The target is a DUF86 domain-containing protein from Schaalia cardiffensis: MTRESVSVEELIAALNELKAQVEWIVERGHGAFVASTSEAGVLQLAASHAVIRLQAIIEDFPEGFTQNNSDLPFPLVRGMRNRMAHGYHEIDPQILWRTAERDLPDLIESLLHHLDSSQ

The starting nanobody, numbered sequentially along its chain, is: EVQLVESGGGLVQPGGSLRLSCTASGMGFTIITMGWYRQAPGNQRELAATILLEVLTAYADSVKGRFTISRDKNTVYLQMNSLKPEDTAVYYCHLAAISSGVKLRQYWGQGTQVTVSS

In silico complex, binder last:
């Protein structure tokens, strides 16, 4: 799949789907997320994978969009996929919770805002 | 708004180590990435290391295994080991953050010189 084959509408749909999944994780609650249970382990893996999915979505952004939008950081949109280390194992569950509960939703909303403004 | 304070650069012998730090301060921002770019004389600025959402790390091939990036809240660190003359550059702290609503913005430190020389 190339960048030319992914429309802005498809990017918006992917971001909204990811947002809903992240919201579902957070709705399980902090206690369930950080507990020493199989459920907590699955939630933590899902949250880590959601960041990986988000990075992949960003790589599909149109070249013109990233070149003409000064609000987007170039390193966030370009090149990270080719240089990323897989480092989500052993992430502190408290850090991962903050990512899922706040930082990741904030980024998704920011990206949706920028995609809407470009149309 | 958001300010970056860098420290830790200097002059070191080949094979030596340095630790850079950068603290982001300000109100009402969400950190997306923190990391380090470097620029040697005559070259373009290049990514050395970065952390996305405290989950994913990325390194330039030229520094893998020698440099380690880590983050603690609003501070990012770059541990640089086994330094080579080729690592001589100005190192810039880089922050991508959401501030003042939904806008994703970039912030750059003033830069700190790292010189690896006998």
């Amino acid at each position: 799949m190339t960048r030319e084959s992914v429309s802005v509408e498809e990017l918006i749909a992917a971001l909204n789907e990811l947002k809903a999944q992240v919201e579902w994780i957070v709705e399980r609650g902090h206690g369930a997320f950080v507990a020493s249970t199989s459920e907590a382990g699955v939630l933590q893996l899902a949250a880590s994978h959601a960041v990986i999915r988000l990075q992949a979505i960003i790589e599909d952004f149109p070249e013109g969009f990233t070149q003409n939008n000064s609000d987007l950081p170039f390193p966030l949109v370009r090149g990270m996929r080719n240089r990323m280390a897989h480092g989500y194992h052993e992430i502190d569950p408290q850090i991962l919770w903050r990512t899922a509960e706040r930082d990741l939703p904030d980024l998704i909303e920011s990206l949706l805002h920028h995609l809407d403004s470009s149309q | 708004e958001v300010q970056l304070v860098e420290s830790g650069g200097g002059l070191v012998q080949p094979g030596g180590s340095l630790r850079l730090s950068c603290t982001a301060s300000g109100m009402g921002f969400t950190i997306i990435t923190m990391g380090w770019y470097r620029q040697a004389p005559g070259n373009q600025r290049e990514l050395a290391a970065t952390i996305l959402l405290e989950v994913l790390t990325a390194y330039a091939d030229s520094v893998k295994g020698r440099f380690t990036i880590s983050r603690d809240k609003n501070t990012v660190y770059l541990q640089m080991n086994s330094l080579k003359p080729e690592d001589t550059a100005v190192y810039y702290c880089h922050l991508a953050a959401i501030s003042s609503g939904v806008k994703l913005r970039q912030y750059w430190g003033q830069g700190t010189q790292v010189t690896v020389s006998s």

Every structure and every effect on binding described here comes from computational prediction, and none is measured.

## Candidate 1: T50I

T50I alters a CDR2 threonine that only grazes the target's M80. The modelled interface is essentially unchanged. Isoleucine packs against target L76 and M80, but binder L52 loses contact with target V51, which may cancel the gain. The starting design remains the current lead.

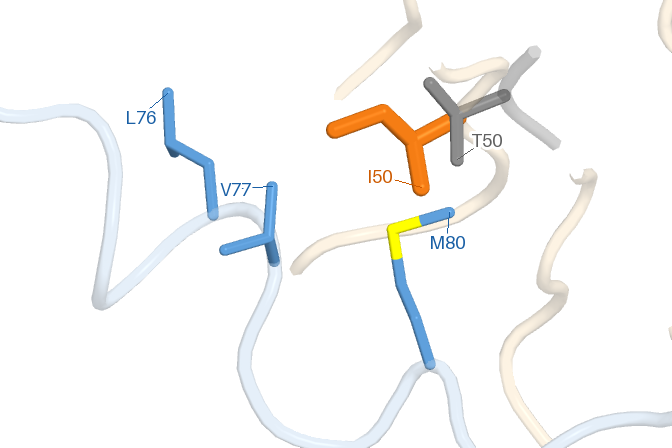
T50I near target L76, V77 and M80, with the old side chain gray, the new one orange and target residues blue. Dashes in these pictures mark polar contacts in a single prediction; only those that persist from model to model count as bonds in the text.

## Candidate 2: L52A

L52A shortens a CDR2 leucine that rests on target V51, Q55 and M80. The result is a poorer predicted binder, and it is dropped. Alanine reaches only M80, and neighboring binder residues L53 and L56 also lose contacts, suggesting that bulk here helps seat the loop.

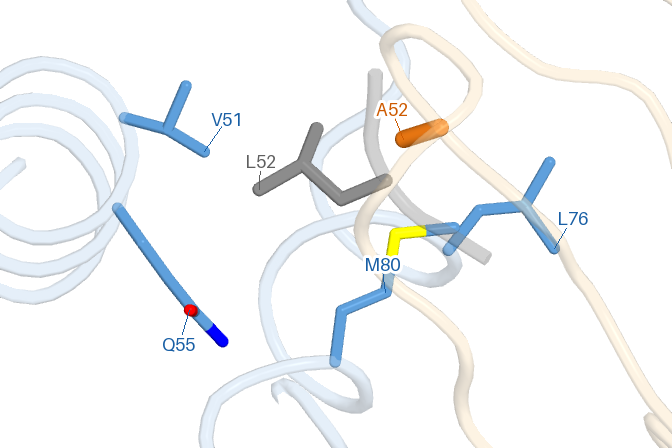
L52A with target V51, Q55, L76 and M80.

## Candidate 3: V102H

In CDR3, V102 packs on target H113 and hydrogen-bonds to S110 through its backbone. With V102H, predicted binding stays level, so valine stays. Histidine keeps both interactions and adds packing on S110, apparently of little value.

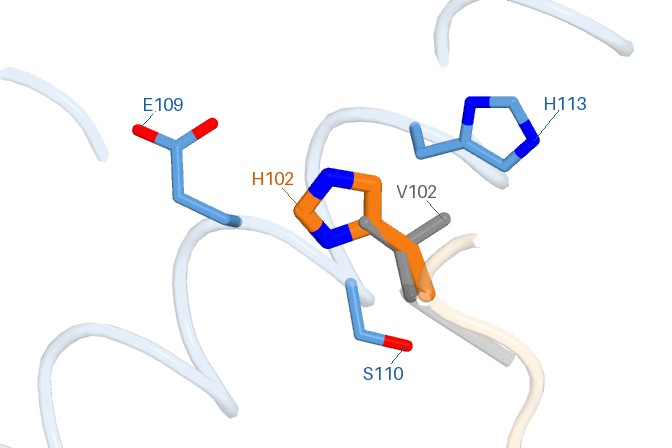
V102H beside target E109, S110 and H113.

## Candidate 4: F29R

F29R replaces a CDR1 phenylalanine that has no consistent contact with the target. The modelled interface improves, making this the current lead. Arginine packs against target D106 and forms a salt bridge with it, which probably outweighs repulsion from the target's nearby R102.

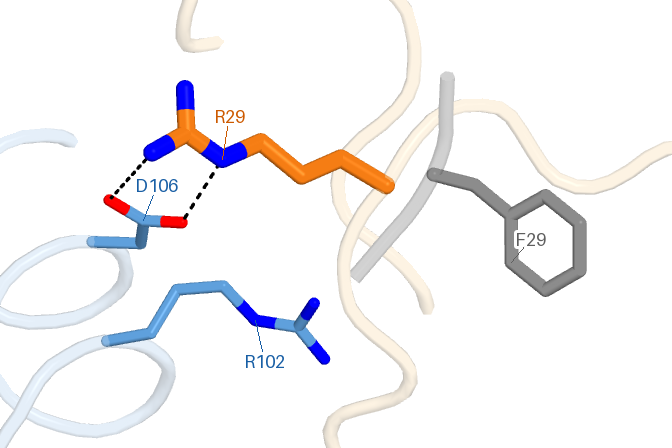
F29R with target R102 and D106.

## Candidate 5: L52F

L52F puts an aromatic ring in place of the leucine, which in the current lead touches target V51 and Q55. This candidate is a better predicted binder and is carried forward. Phenylalanine keeps both partners and also reaches target L54, I58, V77, M80 and L107. Together with the alanine result, this suggests a roomy, mostly hydrophobic pocket that rewards filling.

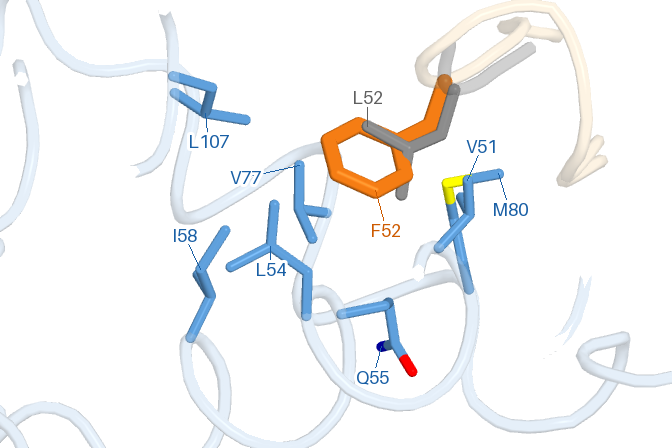
L52F among target V51, L54, Q55, I58, V77, M80 and L107.

## Candidate 6: L53S

Next along CDR2, L53 packs on target V51 and L104. With L53S, the modelled interface deteriorates sharply, and leucine is kept. Serine hydrogen-bonds to target T99 and D103 but gives up the hydrophobic contacts, while binder F52 loses several of its own. The polar bonds seem a poor trade for that packing.

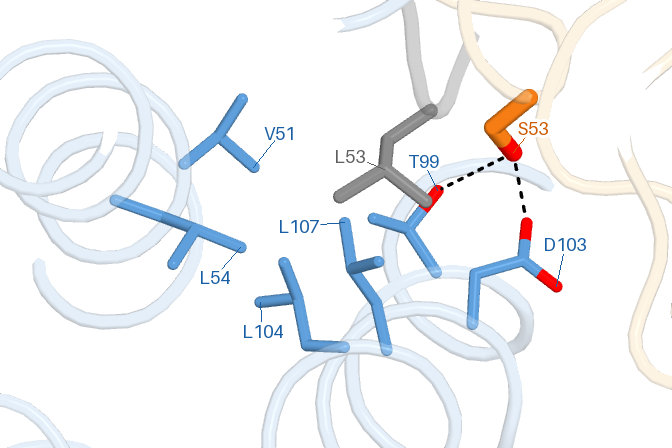
L53S with target V51, T99, D103 and L104.

## Candidate 7: T57R and L104W

T57R changes a CDR2 residue that brushes target M80 and R83, while L104W changes a CDR3 residue lying on target L72, P73 and L107. The modelled interface improves, and the pair enters the current lead.

R57 packs on target H89 and makes a backbone hydrogen bond with A85, and binder Y59 gains one with target R83. The broad W104 ring contacts target D71, L72, S110, L111 and H114, and hydrogen-bonds to S110. Either replacement could account for the gain, since neither is tried alone.

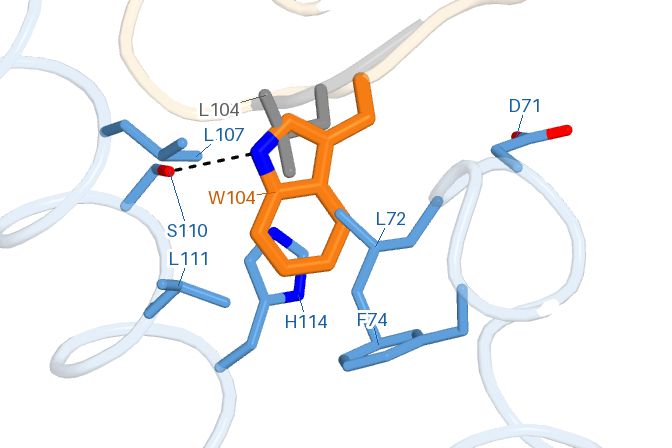
L104W among target D71, L72, S110, L111 and H114.

## Candidate 8: T30I

T30I removes the hydroxyl from a CDR1 threonine that packs against and hydrogen-bonds to target D103 and D106. Predicted binding weakens, so the replacement is set aside. Isoleucine touches both aspartates and target L107 but makes neither hydrogen bond, probably leaving the carboxylates less well satisfied.

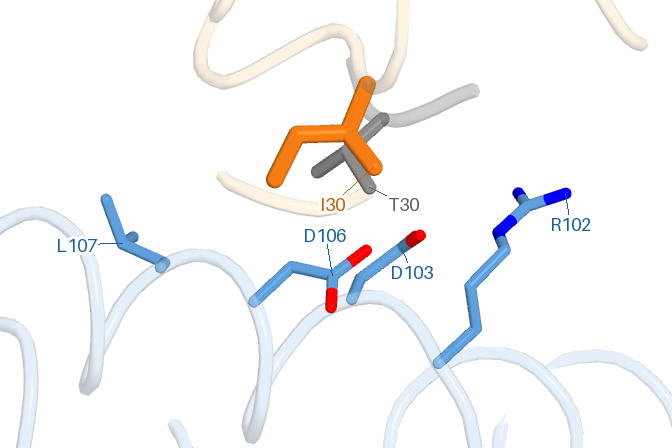
T30I with target D103, D106 and L107.

## Candidate 9: T30R and R57W

T30R replaces the same aspartate-bonded threonine, and R57W replaces the arginine that meets target A85 and H89. This is a much poorer predicted binder, and neither change is kept. R30 forms salt bridges with target D103 and D106 but sits near the positive R102, and binder R29 loses its own bridge. W57 loses both former partners and only skims target M80. Competition between the arginines, the losses at position 57, or both may be responsible.

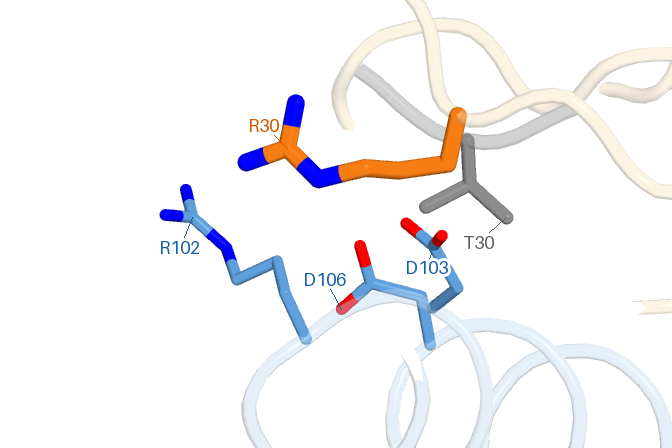
T30R near target R102, D103 and D106.

## Candidate 10: I98F

I98 in CDR3 lies against target D106 and L107. With I98F, the modelled interface deteriorates, and isoleucine stays. The ring keeps those contacts and adds target S110, but binder R29 no longer packs on target R102 and D106. Extra bulk may disturb the neighboring CDR1.

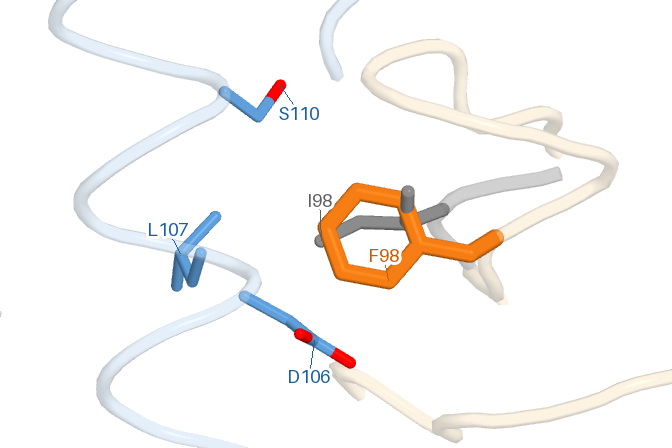
I98F against target D106, L107 and S110.

## Candidate 11: L53T

L53T puts a small, branched, polar residue where leucine now touches target V51, L104 and L107. The candidate is a far poorer predicted binder and is discarded. Threonine hardly reaches target T99 and D103, the nanobody shifts position, and CDR1 loses contacts. The leucine appears to anchor more than its own loop.

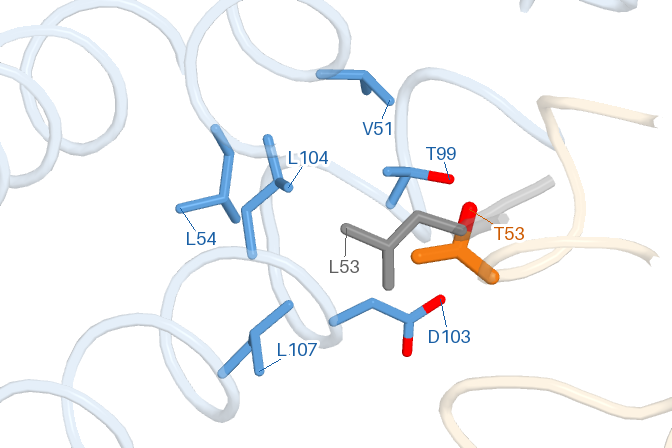
L53T with target V51, T99, D103, L104 and L107.

## Candidate 12: A96K

A96K lengthens a CDR3 alanine that sits on target P73. The modelled interface deteriorates, leaving the current lead in place. Lysine packs on target L72 and P73 and hydrogen-bonds to the backbone of S70 and L72, while binder R29 and T33 lose packing. Accommodating a long, charged side chain may cost more than those bonds return.

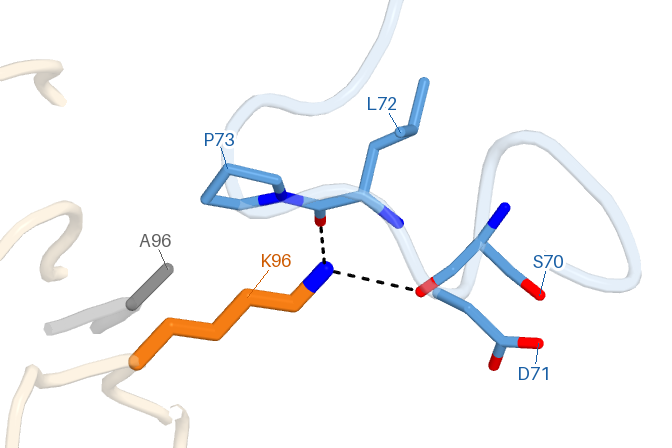
A96K beside target S70, D71, L72 and P73.

## Candidate 13: I32V and L56I

I32V trims a CDR1 residue touching target L107, and L56I reshapes a CDR2 residue touching target V51, I52, Q55 and M84. Predicted binding holds steady, and the pair is not adopted. Both new residues keep the old contacts, with V32 adding target L72 and I56 adding M80. These conservative replacements seem tolerated, at least together.

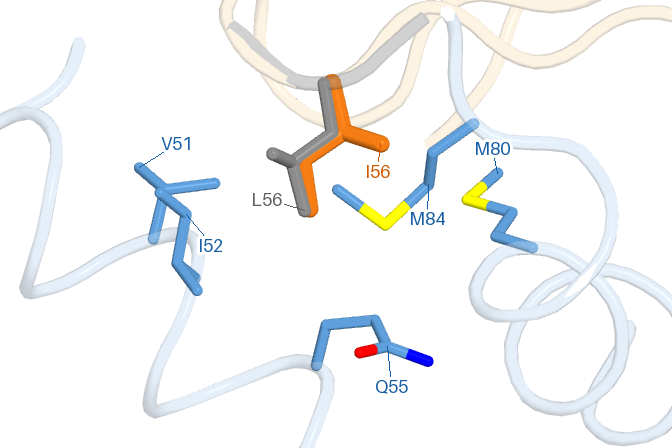
L56I among target V51, I52, Q55, M80 and M84.

## Candidate 14: L53Y

L53Y tries a large aromatic residue in place of the leucine on target V51, L104 and L107. The modelled interface deteriorates greatly, so leucine stays. Tyrosine packs on target T99, D103, L104 and L107 and bonds to the D103 backbone, but it loses V51, and binder T30 lets go of D103. Shape probably matters here as well as hydrophobicity.

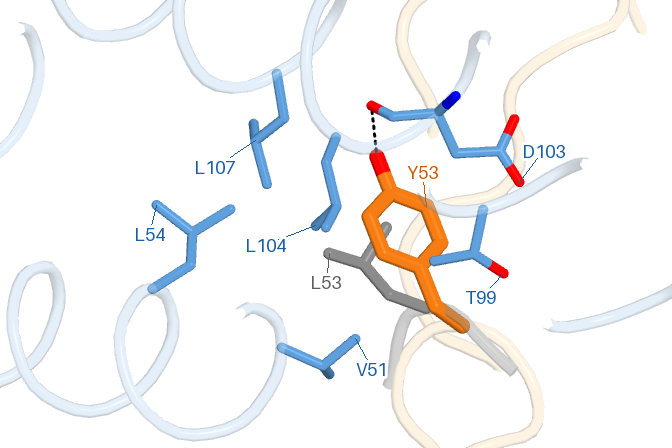
L53Y with target V51, T99, D103, L104 and L107.

## Candidate 15: V102T

V102T adds polarity where valine now packs on target S110 and H113 and makes a backbone hydrogen bond with H114. The modelled interface is about as good as before, and the current lead stands. Threonine reproduces all these contacts. As with histidine, side-chain identity seems to matter little, perhaps because the hydrogen bond uses the backbone.

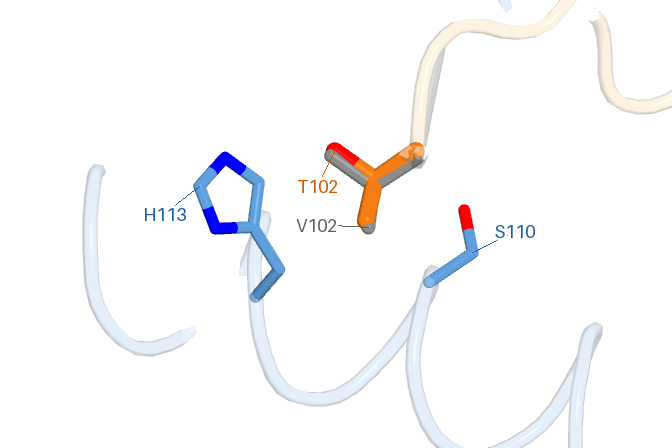
V102T beside target S110 and H113.

## Candidate 16: I32E and E54F

I32E puts a charge where isoleucine touches target L107. E54F removes a CDR2 glutamate that packs on target I95 and forms a salt bridge with R98, though it lies near the negative D103. The pair makes a far poorer predicted binder and is dropped. No reliable binding arrangement emerges, so new contacts cannot be read. Burying a charge and losing the bridge are both plausible causes.

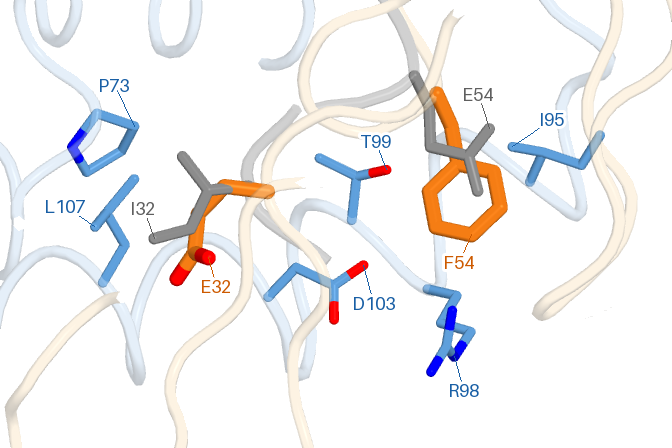
I32E and E54F with target P73, I95, R98, D103 and L107.

## Candidate 17: L53Q

L53Q offers a polar amide of roughly leucine's size to the patch formed by target V51, L104 and L107. Predicted binding falls steeply, and the replacement is rejected. The nanobody has no dependable modelled position on the target. All the replacements at 53 are consistent with a site that needs a nonpolar side chain of leucine's shape.

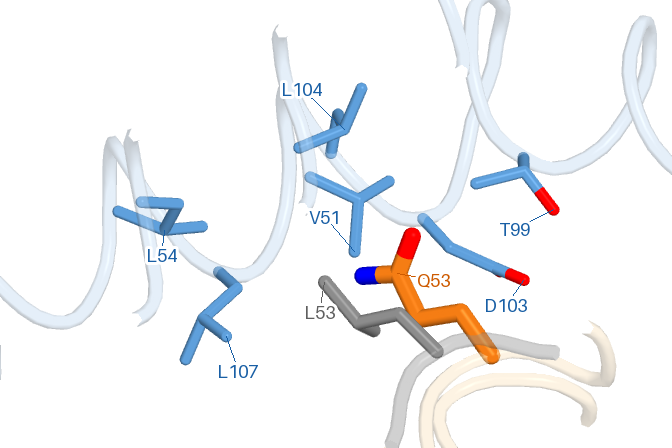
L53Q laid onto the earlier design's pose, with target V51, L104 and L107.

## Candidate 18: T33Y

T33Y enlarges a CDR1 threonine resting on target L76. The modelled interface neither improves nor deteriorates appreciably, so threonine remains. Tyrosine hydrogen-bonds to target Q55 and packs on Q55, V77 and M80. Lost packing by binder R29 and L47 may offset these additions.

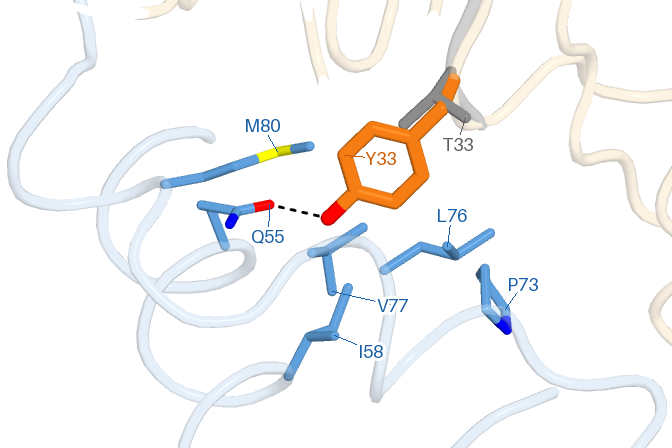
T33Y near target Q55, L76, V77 and M80.

## Candidate 19: I32L

I32L moves the branch point of the CDR1 side chain that touches target L107. This gives a much poorer predicted binder, which is not kept. Leucine retains L107 and adds target P73, while binder I98 loses L107. These small changes do not explain so large a drop, although the tolerance of valine hints that branching next to the backbone matters.

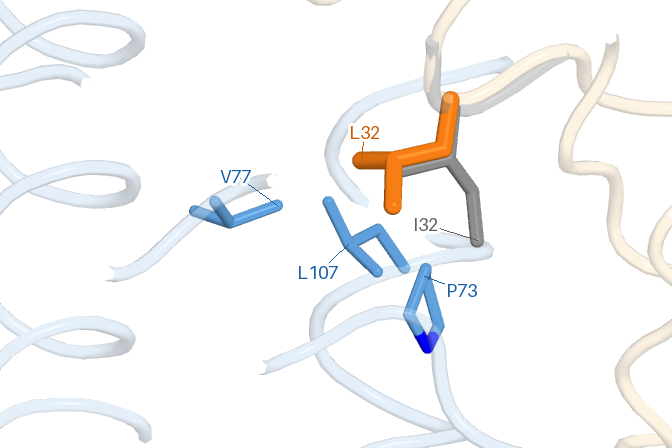
I32L with target P73, V77 and L107.

## What this target wants from a binder

The best design is candidate 7, carrying F29R, L52F, T57R and L104W. It is a far better predicted binder than the start, with a confidently modelled interface: EVQLVESGGGLVQPGGSLRLSCTASGMGRTIITMGWYRQAPGNQRELAATIFLEVLRAYADSVKGRFTISRDKNTVYLQMNSLKPEDTAVYYCHLAAISSGVKWRQYWGQGTQVTVSS

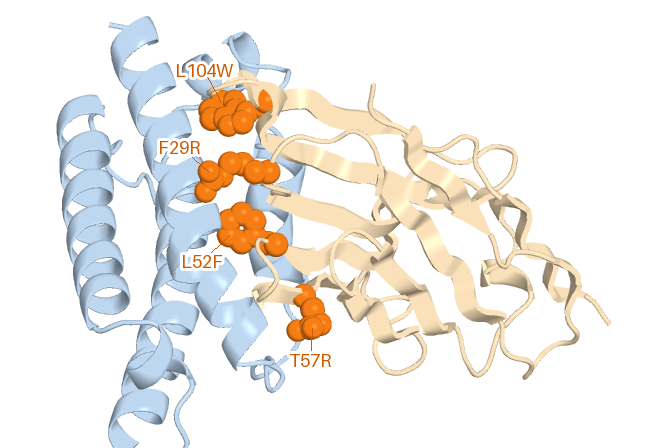
The final complex, with the target pale blue, the binder pale orange and side chains that differ from the start as orange spheres.

The predictions favor a hydrophobic center in CDR2: a large aromatic residue at binder position 52, filling the pocket around target V51, I58, V77 and M80, and leucine at 53, against target V51, L104 and L107. Beside it, the target's acidic D103 and D106 suit threonine at binder position 30 and arginine at 29. R57 and W104 extend the interface toward target H89 and H114 respectively, and are favored as a pair.

Isoleucine or possibly valine suits binder position 32, isoleucine suits 98, and alanine suits 96. Keeping binder E54 opposite target R98 is prudent, though its role is never isolated. Binder positions 33, 50 and 102 accept the replacements tried without predicted gain.

The predictions argue most strongly against replacing L53 with polar or aromatic residues, against leucine at 32, and against the pairs T30R with R57W and I32E with E54F. They also disfavor shrinking position 52, removing the hydroxyl at 30, and enlarging 96 or 98. New contacts appear to help only when the neighboring interactions largely survive.